Biochemist: What surface does this minibinder cover on its target, an ABC transporter permease from Chryseobacterium?

The target sequence, possibly a single domain, is: MELKEDNLINIHHFLPHRAPMLMADYILELTPDKVVTSFDIKSDNIFVHNNHFVEAGLIEHSAQTSSSILGQSFFKGPDVETKVIGFITNIKKIEIFDLPEVGDTIISKATLISQYENICQIFCETFMGEKLLIRTEISLFIQEIE

The 78-residue starting binder is: NREEKLEKLEKKIEEALKKFLKKNKSKKKIIEELKEYAEELAEEVDDEDISIEIYEANGILAIFIFLINIPKFAMHVF

The two are predicted to dock like this:
Amino acid sequence: MELKEDNLINIHHFLPHRAPMLMADYILELTPDKVVTSFDIKSDNIFVHNNHFVEAGLIEHSAQTSSSILGQSFFKGPDVETKVIGFITNIKKIEIFDLPEVGDTIISKATLISQYENICQIFCETFMGEKLLIRTEISLFIQEIE
Amino acid sequence: NREEKLEKLEKKIEEALKKFLKKNKSKKKIIEELKEYAEELAEEVDDEDISIEIYEANGILAIFIFLINIPKFAMHVF
């Protein structure tokens, strides 16, 4: 599925996150193994301090972007596929190069590297224009919890 | 040494999650117990350069471990 810039999909259809913890706005591209998202940094965001979206915010944004690769199967709409009731992410490879400011728009690209059983490895990079802000490798564990 | 302290903290959080997943079938209870454990762990850290930050809202839990304000580990449950 290819999404053009003028056909933006709100990411809340692919994730359980809501305000104040939702840290991504739109899905720009989505395939079975790739997602591209956008997010506008606003002054009232809980991770904004001194006009900057801090490291914890970038990590949260990265985790949400990465999780949405699988979210289409588990969280889409009035969910007919409610078999997965918990996502657990562990993030141990984190490289942060710069922080965006209020008013900036960030674009993230996440790619499924590998999958074995219920564990996925995902590589995510976030950009402001051509500037790389953060690079992560994310382990996503899918847990059936009722 | 700080790298060993970080690995120990990460392992403690991961092991606590495994324990709570076996003990509970409710996401709400798992998040509550893990949050309480992470808060207790954060109070026990005796290195001024290591901190644990915990965020919880609307059924989402995020735990971060920082070394000198640089994030080294994160866990999310949602």

Structural biologist: It covers an exposed strand edge around target F87 to I91, a neighbouring helix carrying I59 and E60, and a loop from P16 to M21. The binder's third strand pairs with that edge, its other strands face the helix and loop, and its first helix reaches target I88, N90 and K92. All structures and binding outcomes here are computed estimates, and none has been measured.

Biochemist: Each step is compared with the baseline, the best design so far. What does L21->F + F78->L do to the starting binder?

Structural biologist: Predicted binding is greatly reduced. Binder L21, in the first helix, originally meets target Q143, while F78 ends the third strand against target P16, H17, S67 and F87. The variant cannot be placed reliably, so its contacts are unknown and neither replacement can be singled out.

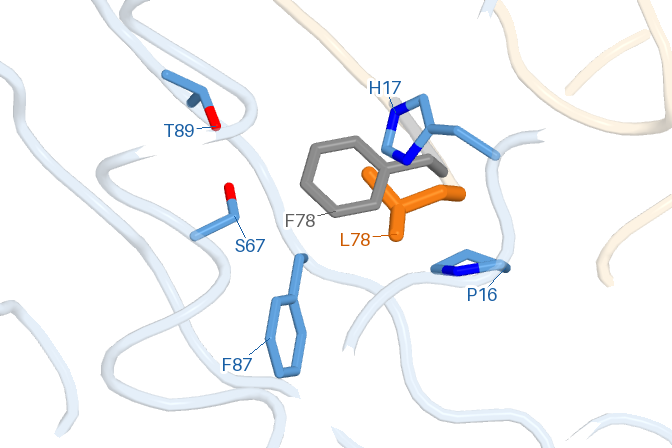
F78->L near target P16, H17, S67 and F87, with the old side chain gray, the new one orange and target residues blue. Only one of the repeated predictions is pictured each time, with dashes for its possible hydrogen bonds; the description keeps to bonds found in a majority of the models.

Biochemist: What about F64->Y + F78->W?

Structural biologist: That pair ranks lower. On the second strand, Y64 keeps the contacts with target A56 and I59, adding hydrogen bonds to E60 and the A56 backbone. W78 shifts its backbone pairing from target F87 to G86. The bulkier ring may displace the strand's end, though either replacement could be responsible.

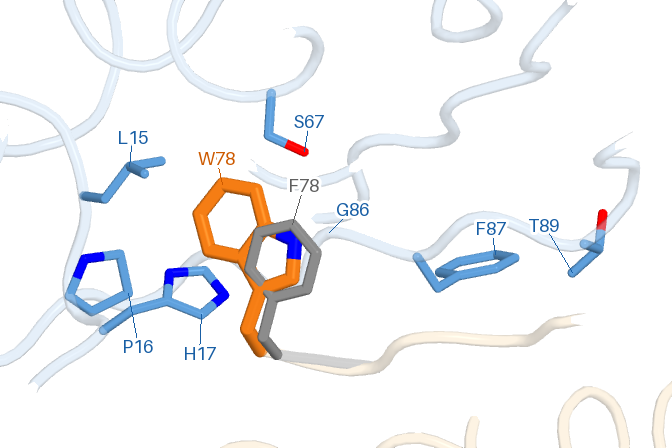
F78->W with target P16, H17, S67, G86 and F87.

Biochemist: And I70->R, on the third strand?

Structural biologist: It is expected to be a much stronger binder and becomes the baseline. Neither side chain holds a steady target contact, although binder H76 gains a backbone hydrogen bond to target T89. Arginine may suit an exposed position better than isoleucine, but the contacts do not explain so large a gain.

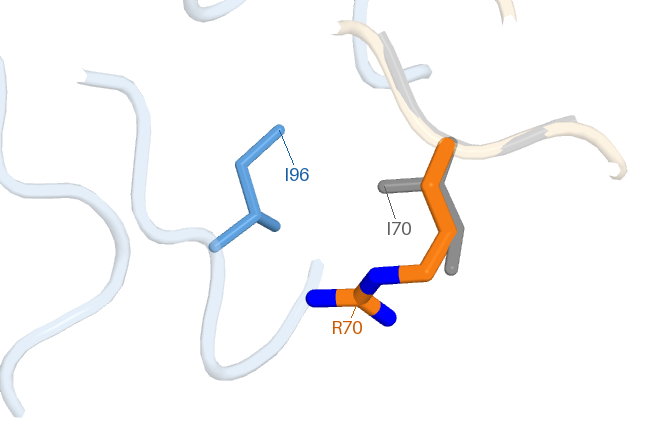
I70->R shown with target I96.

Biochemist: How does E14->L in the first helix fare?

Structural biologist: It is predicted to diminish binding sharply. Binder E14 hydrogen-bonds to target N90 and forms a salt bridge with K92. Leucine can do neither and rests against T89 instead, while binder A74 loses its backbone pairing with target I91. The glutamate probably helps hold the binder in position.

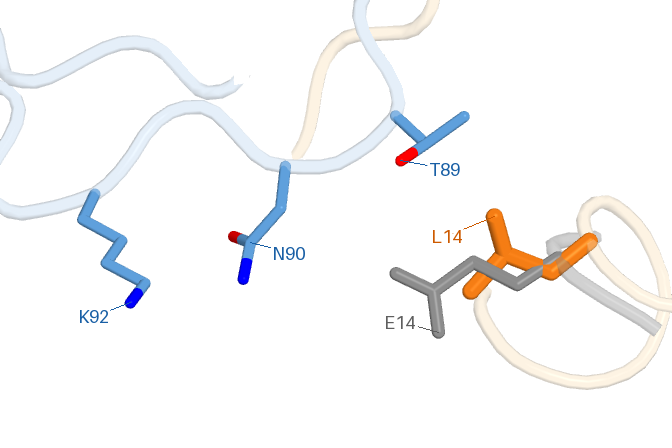
E14->L beside target T89, N90 and K92.

Biochemist: What happens with A57->D + F78->L?

Structural biologist: The design ranks far lower. D57, on the first strand, still lies against target P20, while L78 loses S67 and F87 and pairs with G86. A charge against proline and the loss of an aromatic ring could both be costly, but this step does not separate them.

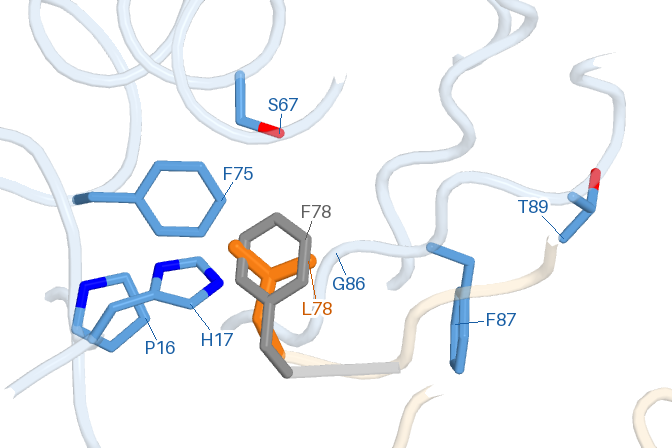
F78->L among target P16, H17, S67, G86 and F87.

Biochemist: And M75->I, in the third strand?

Structural biologist: Predicted binding is reduced. Methionine only grazes target I88, T89 and N90, and isoleucine brushes just I88. Binder H76 also loses its added backbone hydrogen bond to T89, so branching near the backbone may disturb the neighbouring strand geometry.

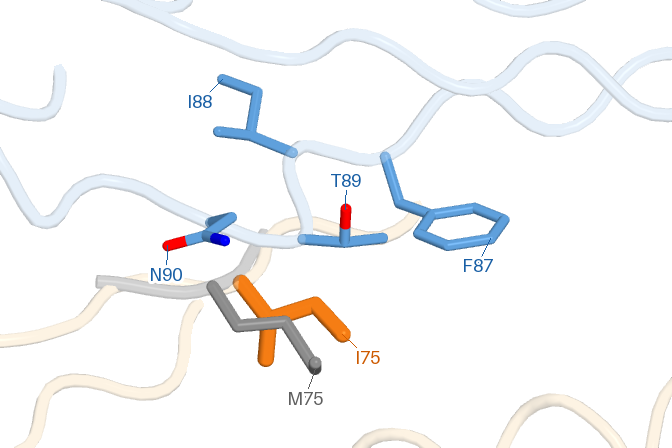
M75->I opposite target I88, T89 and N90.

Biochemist: What does A62->L do on the second strand?

Structural biologist: It is expected to give a weaker binder. Alanine scarcely reaches target M21 and E60, whereas leucine presses against both and F47. However, binder E14 loses its bonds to target N90 and K92, and binder L17 moves from target I88 to F87. In these surroundings, the extra bulk seems to shift the binder.

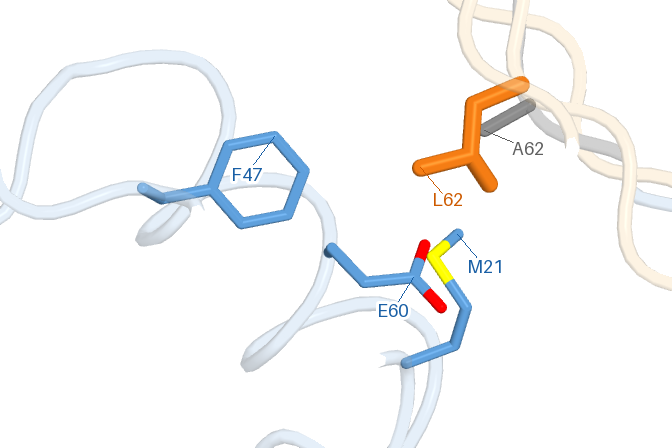
A62->L with target M21, F47 and E60.

Biochemist: How about M75->Y?

Structural biologist: That ranks far lower. Tyrosine settles against target T89, where methionine makes only glancing contacts along the strand. This small change in contacts leaves the drop unexplained.

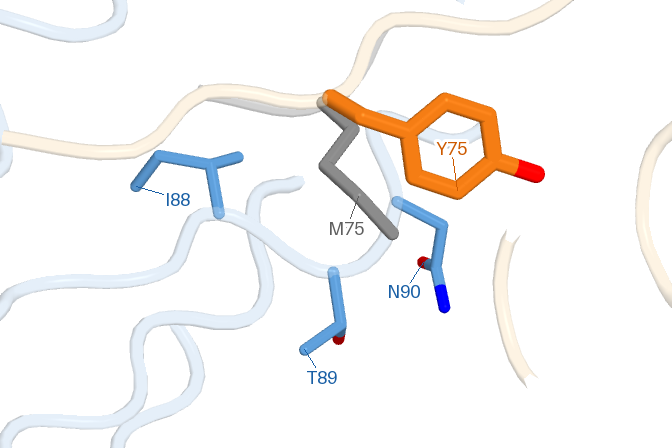
M75->Y alongside target I88, T89 and N90.

Biochemist: What is the outcome for F78->M?

Structural biologist: Predicted binding is strongly reduced. Methionine retains target H17, S67 and the backbone pairing with F87, but loses P16, and binder H76 gives up a backbone hydrogen bond to T89. This step isolates position 78 and suggests that a flat, rigid ring fits there better than a flexible chain.

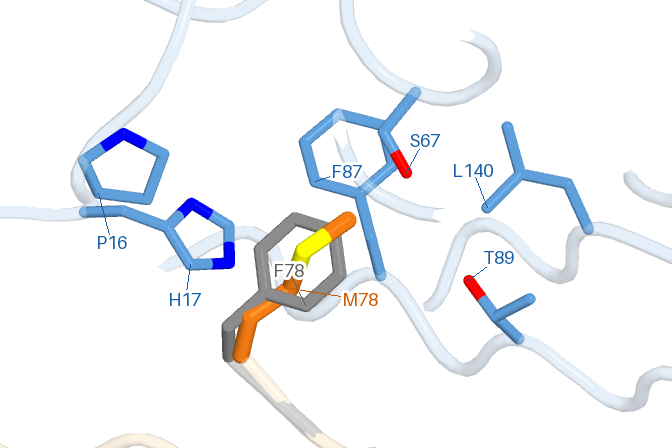
F78->M near target P16, H17, S67 and F87.

Biochemist: And K25->R + H76->Y?

Structural biologist: Together they are predicted to diminish binding greatly. In the baseline, the binder's loop residue K25 just skims target E146, while H76 hydrogen-bonds to target E60 and T89 and sits against A63. No dependable arrangement emerges for the variant. Tyrosine may be too large there, but the arginine's contribution is unknown.

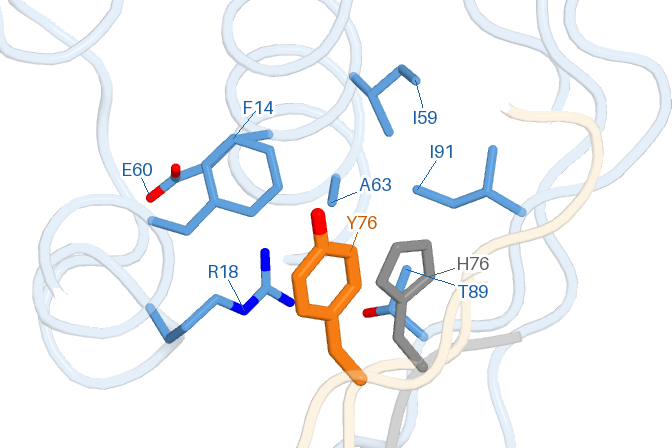
H76->Y amid target I59, E60, A63 and T89.

Biochemist: What follows from A74->H on the third strand?

Structural biologist: A much weaker binder is expected. Alanine touches target I91 and pairs with its backbone. Histidine reaches I59 and hydrogen-bonds to E60, but that pairing disappears, as do the bonds from binder E14. The larger side chain probably pushes the strands apart.

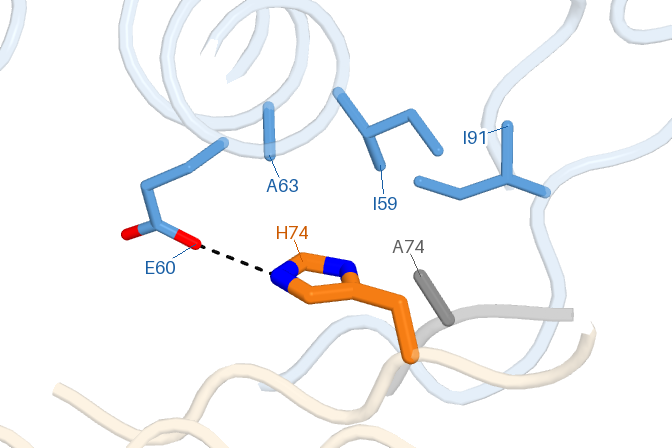
A74->H with target I59, E60, A63 and I91.

Biochemist: How does N58->F fare, in the loop between the first two strands?

Structural biologist: It ranks far below the baseline. Asparagine hydrogen-bonds to the backbone of target A19, which a phenylalanine side chain cannot do. Losing that bond may matter, although the variant's placement is too uncertain to say.

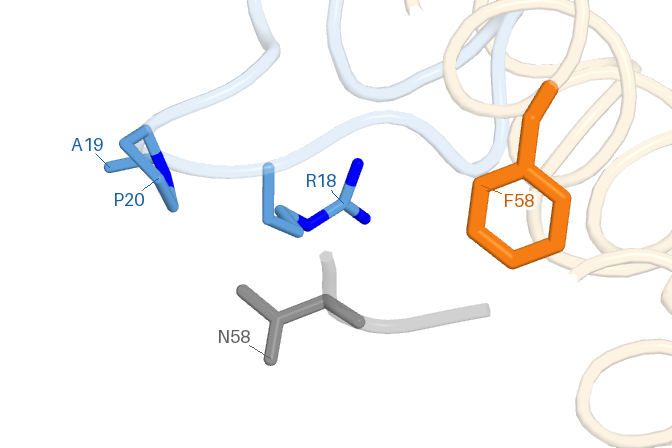
N58->F laid onto the earlier design's pose, beside target R18, A19 and P20.

Biochemist: What about I60->V + A74->L?

Structural biologist: Predicted binding is reduced. On the second strand, V60 keeps target H17 but trades M21 for P16. L74 touches target I59 and I91, yet the I91 backbone pairing and binder E14's bonds are lost. The resemblance to A74->H suggests crowding at position 74, without proving it.

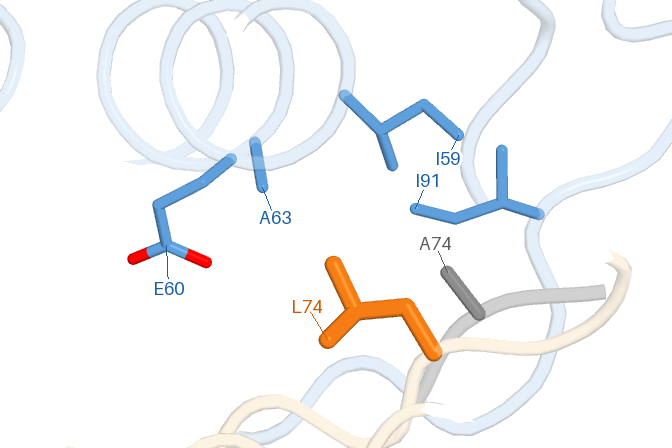
A74->L facing target I59, E60, A63 and I91.

Biochemist: And H76->S?

Structural biologist: This replacement is predicted to boost binding, and it joins R70 in the baseline. Serine gives up histidine's hydrogen bond to target E60 and its contact with A63, but keeps the backbone bonds to T89. Binder F73 also gains contact with target N90. A small polar residue may let the paired strands settle more comfortably.

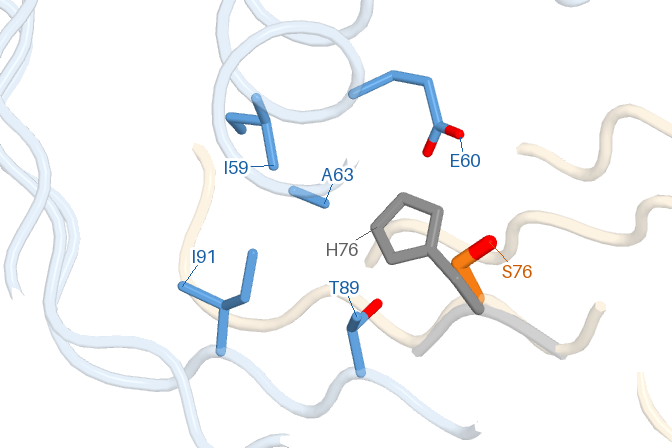
H76->S near target E60, A63, T89 and I91.

Biochemist: What does I60->V + A62->L do on that baseline?

Structural biologist: Predicted binding is improved, and both are carried forward. V60 retains target H17 and M21, while L62 reaches M21, F47 and E60, this time with binder E14's bonds intact. Binder S76 gains a hydrogen bond to target T89, though V77 loses contact with target I88. Since A62->L alone ranks lower on the earlier baseline, the smaller residues at 60, 76 or both may make room for it.

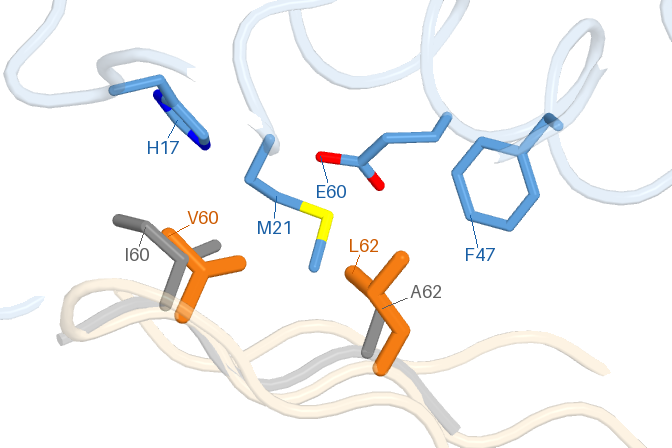
I60->V + A62->L with target H17, M21, F47 and E60.

Biochemist: How does A57->F fare?

Structural biologist: It ranks much lower, so the baseline stands. Phenylalanine extends from target P20 to M21 and I46, but the binder's first helix loses its salt bridge to target K92 and its contacts with I88 and Q143. The ring may gain local contact by tilting the whole binder.

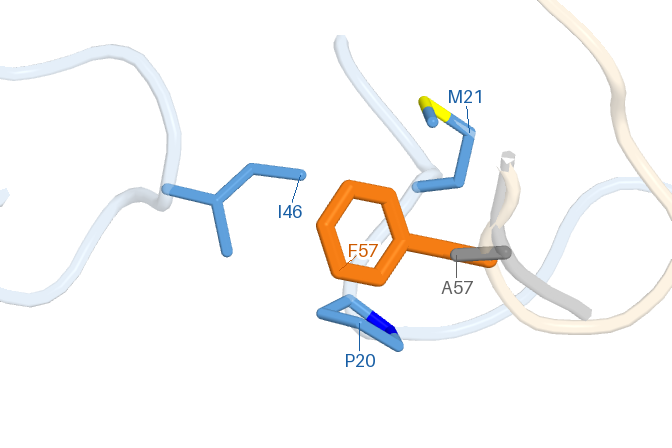
A57->F against target P20, M21 and I46.

Biochemist: Which design is best overall?

Structural biologist: The one carrying I60->V + A62->L + I70->R + H76->S, which is expected to be a much stronger binder than the start.

Its sequence is: NREEKLEKLEKKIEEALKKFLKKNKSKKKIIEELKEYAEELAEEVDDEDISIEIYEANGVLLIFIFLINRPKFAMSVF

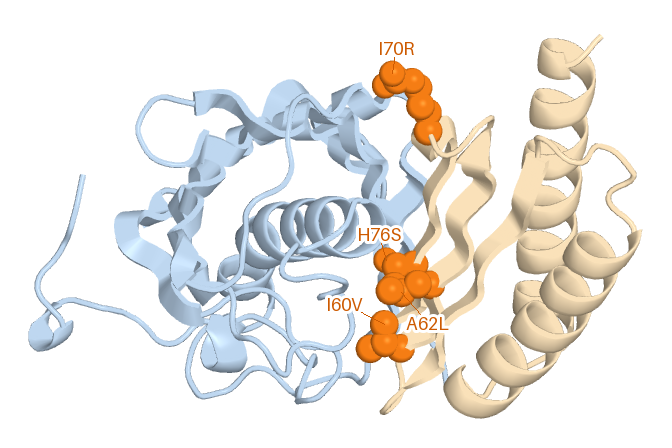
The whole final complex, with the target pale blue, the binder pale orange and side chains that differ from the start as orange spheres.

Biochemist: So what does this target want from a binder?

Structural biologist: The predictions favor an intact strand pairing, with binder positions 74, 76 and 78 bonded to the backbones of target I91, T89 and F87. They prefer a tiny alanine at 74, a small polar serine at 76 and phenylalanine at 78, against target P16 and H17. Two polar anchors accompany this: binder E14 at target N90 and K92, and binder N58 at the target A19 backbone.

Hydrophobic side chains supply much of the rest. Binder Y55, V60 and L62 cover target H17, M21 and F47, while binder F64 and P71 lie around target I59. Leucine at 62 is favored only alongside V60 and S76. Arginine at 70 and methionine at 75 are also preferred, for reasons the contacts leave unclear.

The predictions argue against bulk at 57 or 74, hydrophobic replacements for the polar anchors, and exchanging F78. Above all, they favor added contact only where the strand pairing and the first helix's hold on the target survive it.